Scientist: How does a binder grip a site where oily side chains sit beside charged ones? The target is a YitH acetyltransferase (GNAT) domain-containing protein from an Oscillospiraceae bacterium.

The target sequence is: MLEMKPVRNPGLILQLFEKEKIPFSEGCGAFGIAQGETLLGYCLFRMGPAVKMLAIRCEDRFLLDGLLRAALNHSSLSGAAEADFSAISGPMRESLDQLGYFKKEPLPIEWFFSACKPCKGMI

The starting 87-residue minibinder is: NKKIEEAEKIADELEELGKELKEKVKSGKISKKEAYNELQKAAEEALSELKKILKAPDISPKEYEAARNAKNRAFDVWIHFHVFLQQ

Predicted starting complex, target first:
Amino acid sequence: MLEMKPVRNPGLILQLFEKEKIPFSEGCGAFGIAQGETLLGYCLFRMGPAVKMLAIRCEDRFLLDGLLRAALNHSSLSGAAEADFSAISGPMRESLDQLGYFKKEPLPIEWFFSACKPCKGMI
Amino acid sequence: NKKIEEAEKIADELEELGKELKEKVKSGKISKKEAYNELQKAAEEALSELKKILKAPDISPKEYEAARNAKNRAFDVWIHFHVFLQQ
């Protein structure tokens, strides 16, 4: 059973931050996509008016959009208006660029969801 | 284009199911738990079918874009349905 939800286990959150070599601080959290007990991907973030994405790990490119859209929705419900991907580098940054996450920087979350990225409205 | 039509139909049907289930929950015809389970099952099936389309060896860039868009529509149905149930 596929699930997209915040990581609620504090020990796991701290493990992920340590794995990514990112200091854990106030407002930090993690969002995951899992199948059963298997974590298929995650992102680490710091809440604010612009939620800052600190790390993103998801080997399955099919699921990456689902992970990110769910995490952005969660952040919006928690008060973020925009998403800041400036901390994301390397191959993941290239992947997000190809997927169109940098069309606006920072990314307005409501805008991102308000128009389904429609094949019929594109170009 | 058959792949584009198939992908859009999958997303359209899931969106319609989401609307139907919201109405059933609001009218008391089905519980929130039953609605979530039905939507989750349908969303996983839709995503499985869209994955097959996206992996087709002869897929064109235009077809890929349409199928990826349909995939994102399917994820959004599921994500927003969860929010609806929180209300």

Colleague: Everything said here about binding is inferred from computed structures, and nothing is measured. Replacements are always in the binder, and the residues they touch are the target's.

Scientist: Gln40, in the binder's second helix, touches Met1 and hydrogen-bonds to Leu2's backbone. Would Gln40→Asn hurt the grip?

Colleague: Yes, predicted binding weakens sharply. The shorter amide still touches Met1 but misses the hydrogen bond, which may explain the loss here.

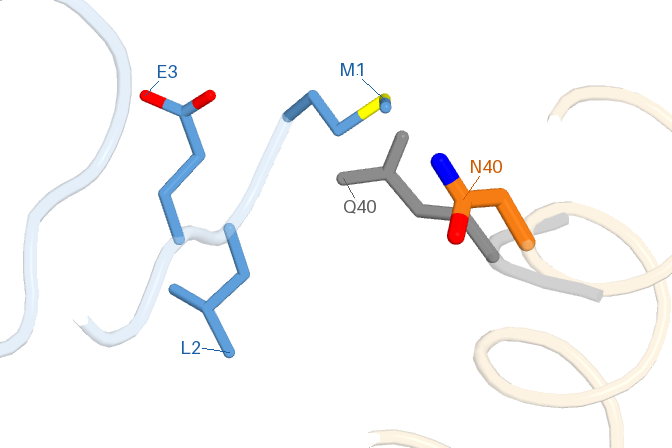
Gln40→Asn near Met1, Leu2 and Glu3, with the old side chain gray, the new one orange and target residues blue. Dashes in these pictures mark polar contacts in a single prediction; the description keeps to bonds found in a majority of the models.

Scientist: His80, in the third helix, rests against Phe113. Tell me if His80→Phe compromises binding.

Colleague: It doesn't; predicted binding strengthens, making this the best design so far. The Phe113 contact remains, and a nonpolar ring probably suits that neighbor better.

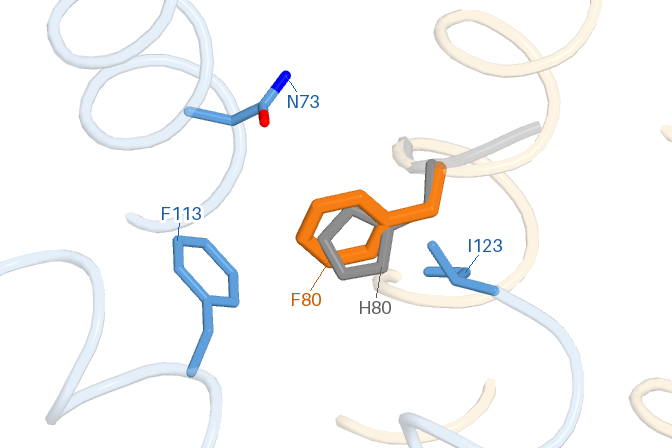
His80→Phe near Asn73, Phe113 and Ile123.

Scientist: Lys71, also in the third helix, lies against Phe62 and Asp65, hydrogen-bonding to the former's backbone and salt-bridging the latter. Is Lys71→Arg a gain or a loss?

Colleague: A large predicted loss. The salt bridge survives, but the hydrogen bond and Asp65 packing go, and the binder shifts. Arginine's broader tip may fit poorly.

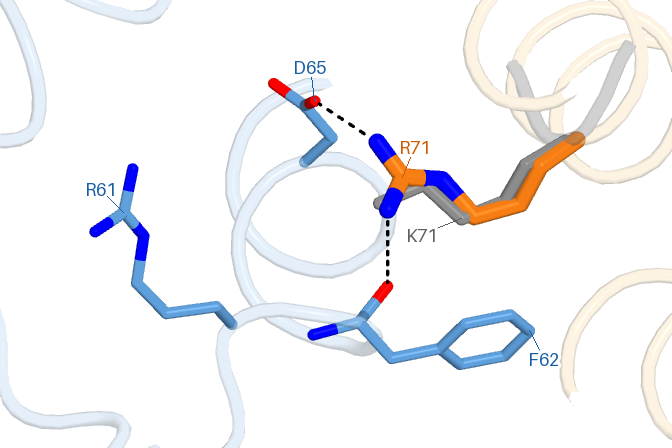
Lys71→Arg near Arg61, Phe62 and Asp65.

Scientist: Val83, late in that helix, only grazes Asn73 and Leu77. Would Val83→Asp hurt?

Colleague: No, predicted binding improves, so Asp83 joins Phe80 in the best design so far. It hydrogen-bonds to Asn73, apparently a better use of the position than marginal packing.

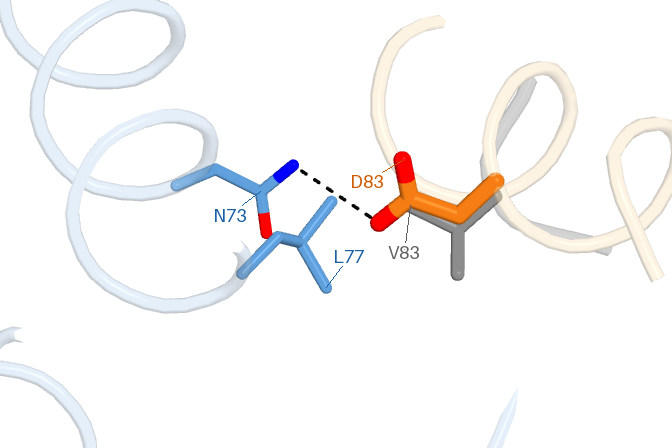
Val83→Asp near Asn73 and Leu77.

Scientist: Asn72, in the third helix, sits against Asp65 and Arg69. Tell me if Asn72→Arg compromises binding.

Colleague: Yes, severely in the prediction. Arginine salt-bridges Asp65 and reaches Leu99 and Cys116, but approaches the like-charged Arg69. The binder moves, and its Arg68 loses bonds to Asp65 and Leu99, suggesting the two binder arginines compete.

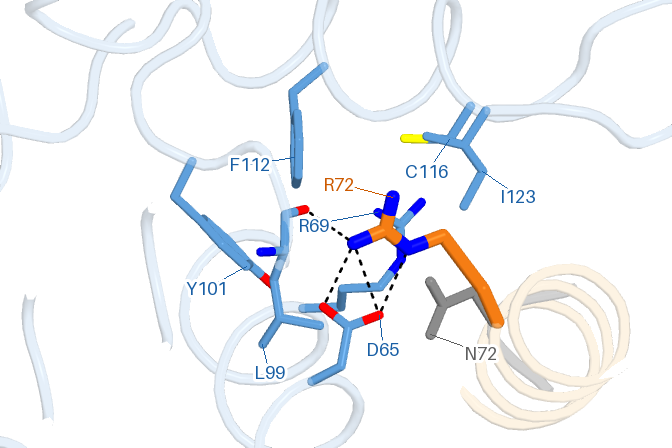
Asn72→Arg near Asp65, Arg69, Leu99 and Cys116.

Scientist: With Asp83 present, Lys71 still holds Phe62 and Asp65. Is Lys71→Arg now a gain or a loss?

Colleague: Again a large predicted loss. The hydrogen bond survives this time, so it cannot explain both results. Both lose Asp65 packing and shift the binder, pointing to shape.

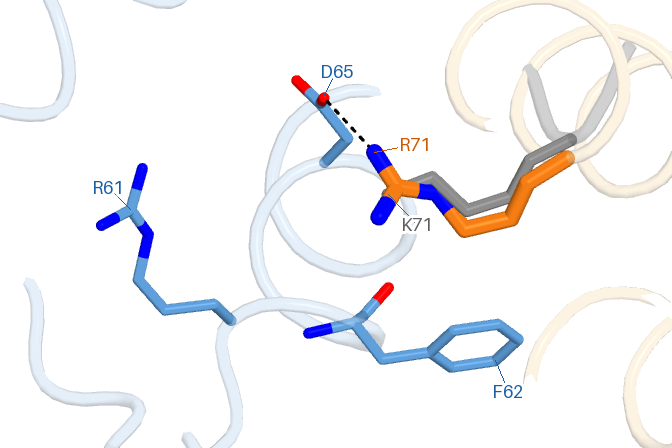
Lys71→Arg beside Arg61, Phe62 and Asp65.

Scientist: Lys22, in the first helix, just brushes Ile123. Would Lys22→Pro hurt?

Colleague: Yes, predicted binding falls steeply, and no reliable binding arrangement emerges. Proline lacks the backbone hydrogen a helix needs, so it probably disturbs the fold.

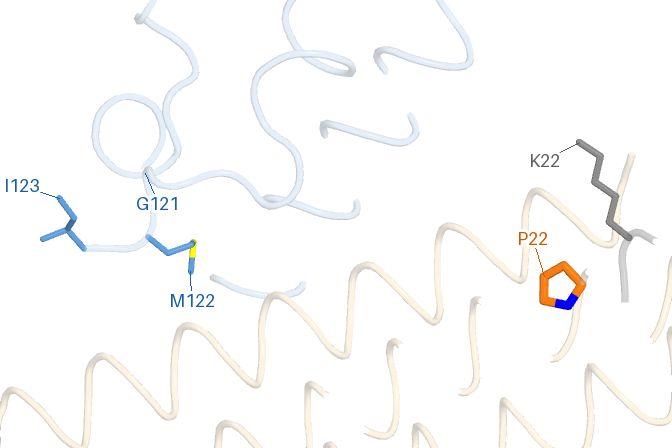
Lys22→Pro near Gly121, Met122 and Ile123.

Scientist: Phe75, in the third helix, lies on Met4 and Gly66. Tell me if Phe75→Asp compromises binding.

Colleague: Yes, modelled binding suffers greatly. Aspartate hardly reaches Gly66, the binder shifts, and its Lys71 and Trp78 lose Asp65 and Leu2, respectively. A small charged group presumably cannot fill this oily space.

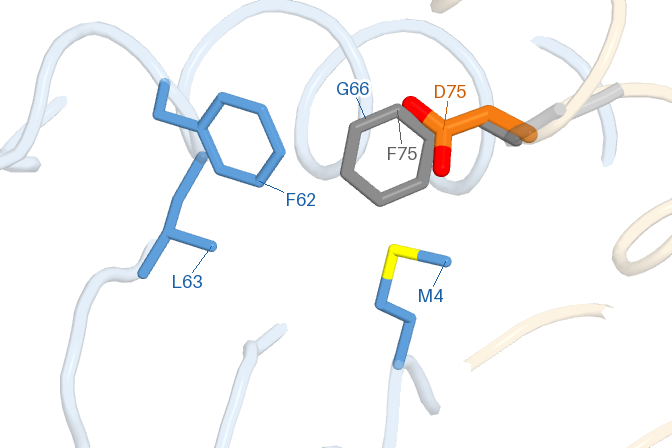
Phe75→Asp near Met4, Phe62, Leu63 and Gly66.

Scientist: Trp78, a turn along, covers Leu2 and Met4. In your view, is Trp78→Met a gain or a loss?

Colleague: A predicted gain, carried into the best design so far. Methionine touches only Met4, but the binder's Tyr36 gains Met1 packing and a hydrogen bond to Glu3, while its Phe80 reaches Ile123. Less bulk may let the surfaces settle together.

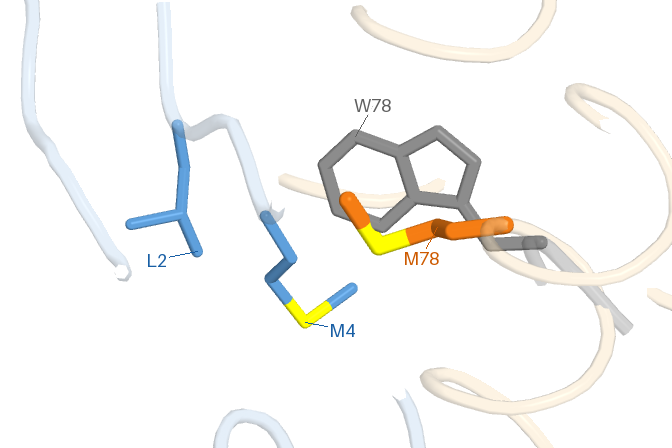
Trp78→Met near Leu2 and Met4.

Scientist: That Met78 rests on Met4. Would Met78→Pro hurt?

Colleague: Yes, predicted binding is far weaker, with no dependable placement on the target. Proline probably distorts the helix carrying most of the interface.

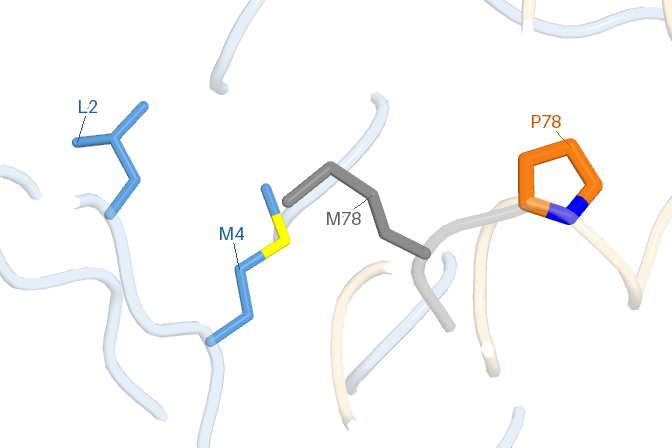
Met78→Pro near Leu2 and Met4.

Scientist: Phe80 now touches Asn73, Phe113 and Ile123. Tell me if Phe80→Gln compromises binding.

Colleague: Yes, heavily in the prediction, which leaves the binder's position uncertain. A polar amide seems ill suited to this largely nonpolar patch.

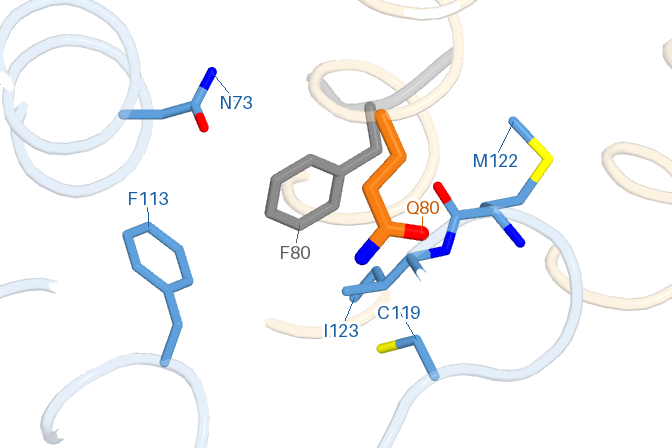
Phe80→Gln, laid onto the earlier design's pose, near Asn73, Phe113 and Ile123.

Scientist: Starting from the same Phe80 contacts, is Phe80→Ile a gain or a loss?

Colleague: Seemingly a wash for predicted binding, so phenylalanine stays. Isoleucine makes no consistent contact, and the binder's Phe81 loses Met122, while its Asp12 gains a salt bridge to the target's Lys120. Nonpolar character may matter more than the ring, though the contacts don't establish that.

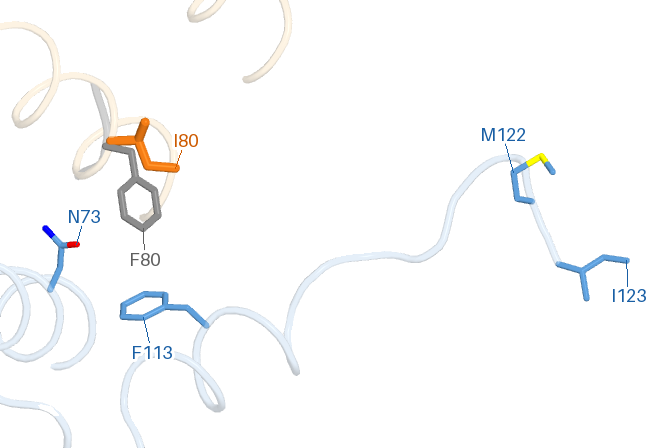
Phe80→Ile near Asn73, Phe113, Met122 and Ile123.

Scientist: Glu44, in the second helix, touches Met1 and Leu2 and hydrogen-bonds to Leu2's backbone. Would Glu44→Leu hurt?

Colleague: No, predicted binding holds steady, and glutamate stays. Leucine keeps only the Leu2 packing, and the binder's Met78 also reaches Leu2, so the hydrogen bond looks dispensable.

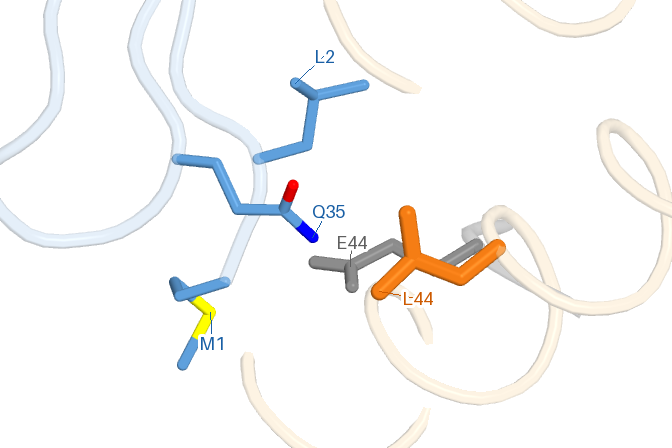
Glu44→Leu near Met1, Leu2 and Gln35.

Scientist: From those same Glu44 contacts, tell me if Glu44→Gln compromises binding.

Colleague: No, modelled binding is intact, but no better, so this is set aside. Glutamine also touches only Leu2, suggesting the charge is optional.

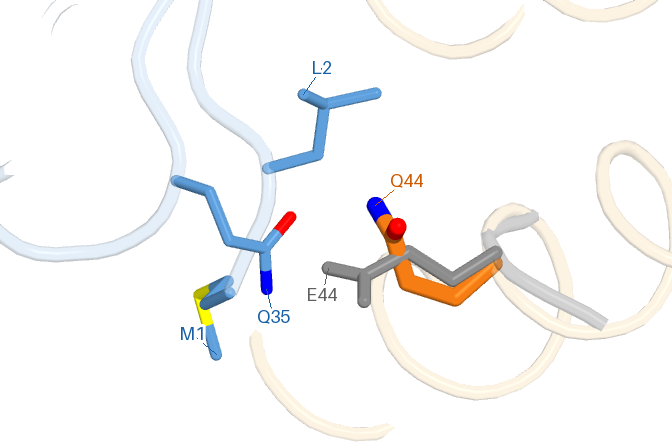
Glu44→Gln near Met1, Leu2 and Gln35.

Scientist: Gln40 still touches Met1 and bonds to Leu2's backbone. On the best design so far, is Gln40→Asn a gain or a loss?

Colleague: Seemingly neither in the prediction, and glutamine stays. Unlike in the first round, asparagine keeps the hydrogen bond. Whether the shorter amide reaches apparently depends on the surrounding design.

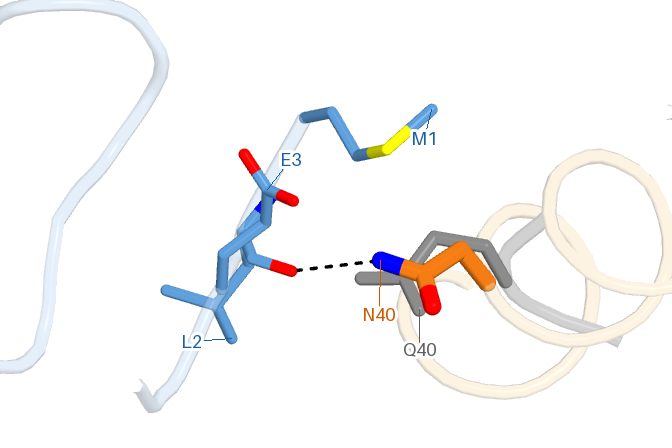
Gln40→Asn beside Met1, Leu2 and Glu3.

Scientist: Asn72 still lies against Asp65 and Arg69. Would Asn72→Tyr hurt?

Colleague: Yes, predicted binding weakens. Tyrosine keeps both contacts and adds Cys116, but the binder's Phe75 loses Leu63, and its Phe80 loses Asn73 and Ile123. As with arginine, extra bulk here seems to disturb contacts elsewhere.

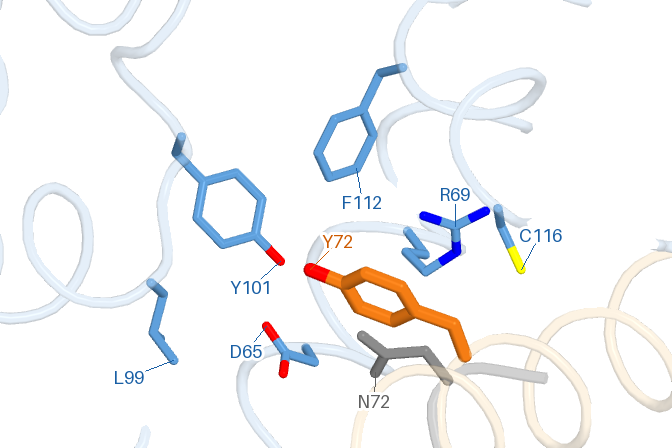
Asn72→Tyr near Asp65, Arg69 and Cys116.

Scientist: Which design comes out best overall?

Colleague: The one with His80→Phe, Val83→Asp and Trp78→Met. Its predicted binding is far better than the start's, with a confidently modelled interface.

Its sequence is: NKKIEEAEKIADELEELGKELKEKVKSGKISKKEAYNELQKAAEEALSELKKILKAPDISPKEYEAARNAKNRAFDVMIFFHDFLQQ

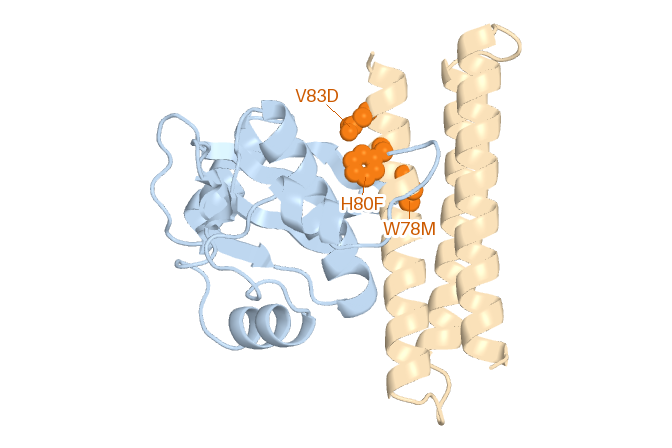
The final complex, with the target pale blue, the binder pale orange and side chains differing from the start as orange spheres.

Scientist: So what does this target want from a binder?

Colleague: The predictions favor nonpolar side chains along the third helix: Phe75 over the target's Met4, Leu63 and Gly66, methionine rather than tryptophan at 78, and phenylalanine or isoleucine at 80. Around them, they favor the binder's Lys71 pairing with Asp65, a compact Asn72, and Asp83 bonding to Asn73. On the second helix, position 40 seems to need an amide that reaches the target's Leu2 backbone, while 44 is tolerant.

The modelled interface also includes untested salt bridges from the binder's Lys51, Arg68 and Asp76 to Asp60, Asp65 and Arg69, respectively, and packing from its Leu47 and Leu54 onto Phe62. The predictions argue against proline within helices, arginine at 71, bulk at 72, aspartate at 75 and glutamine at 80.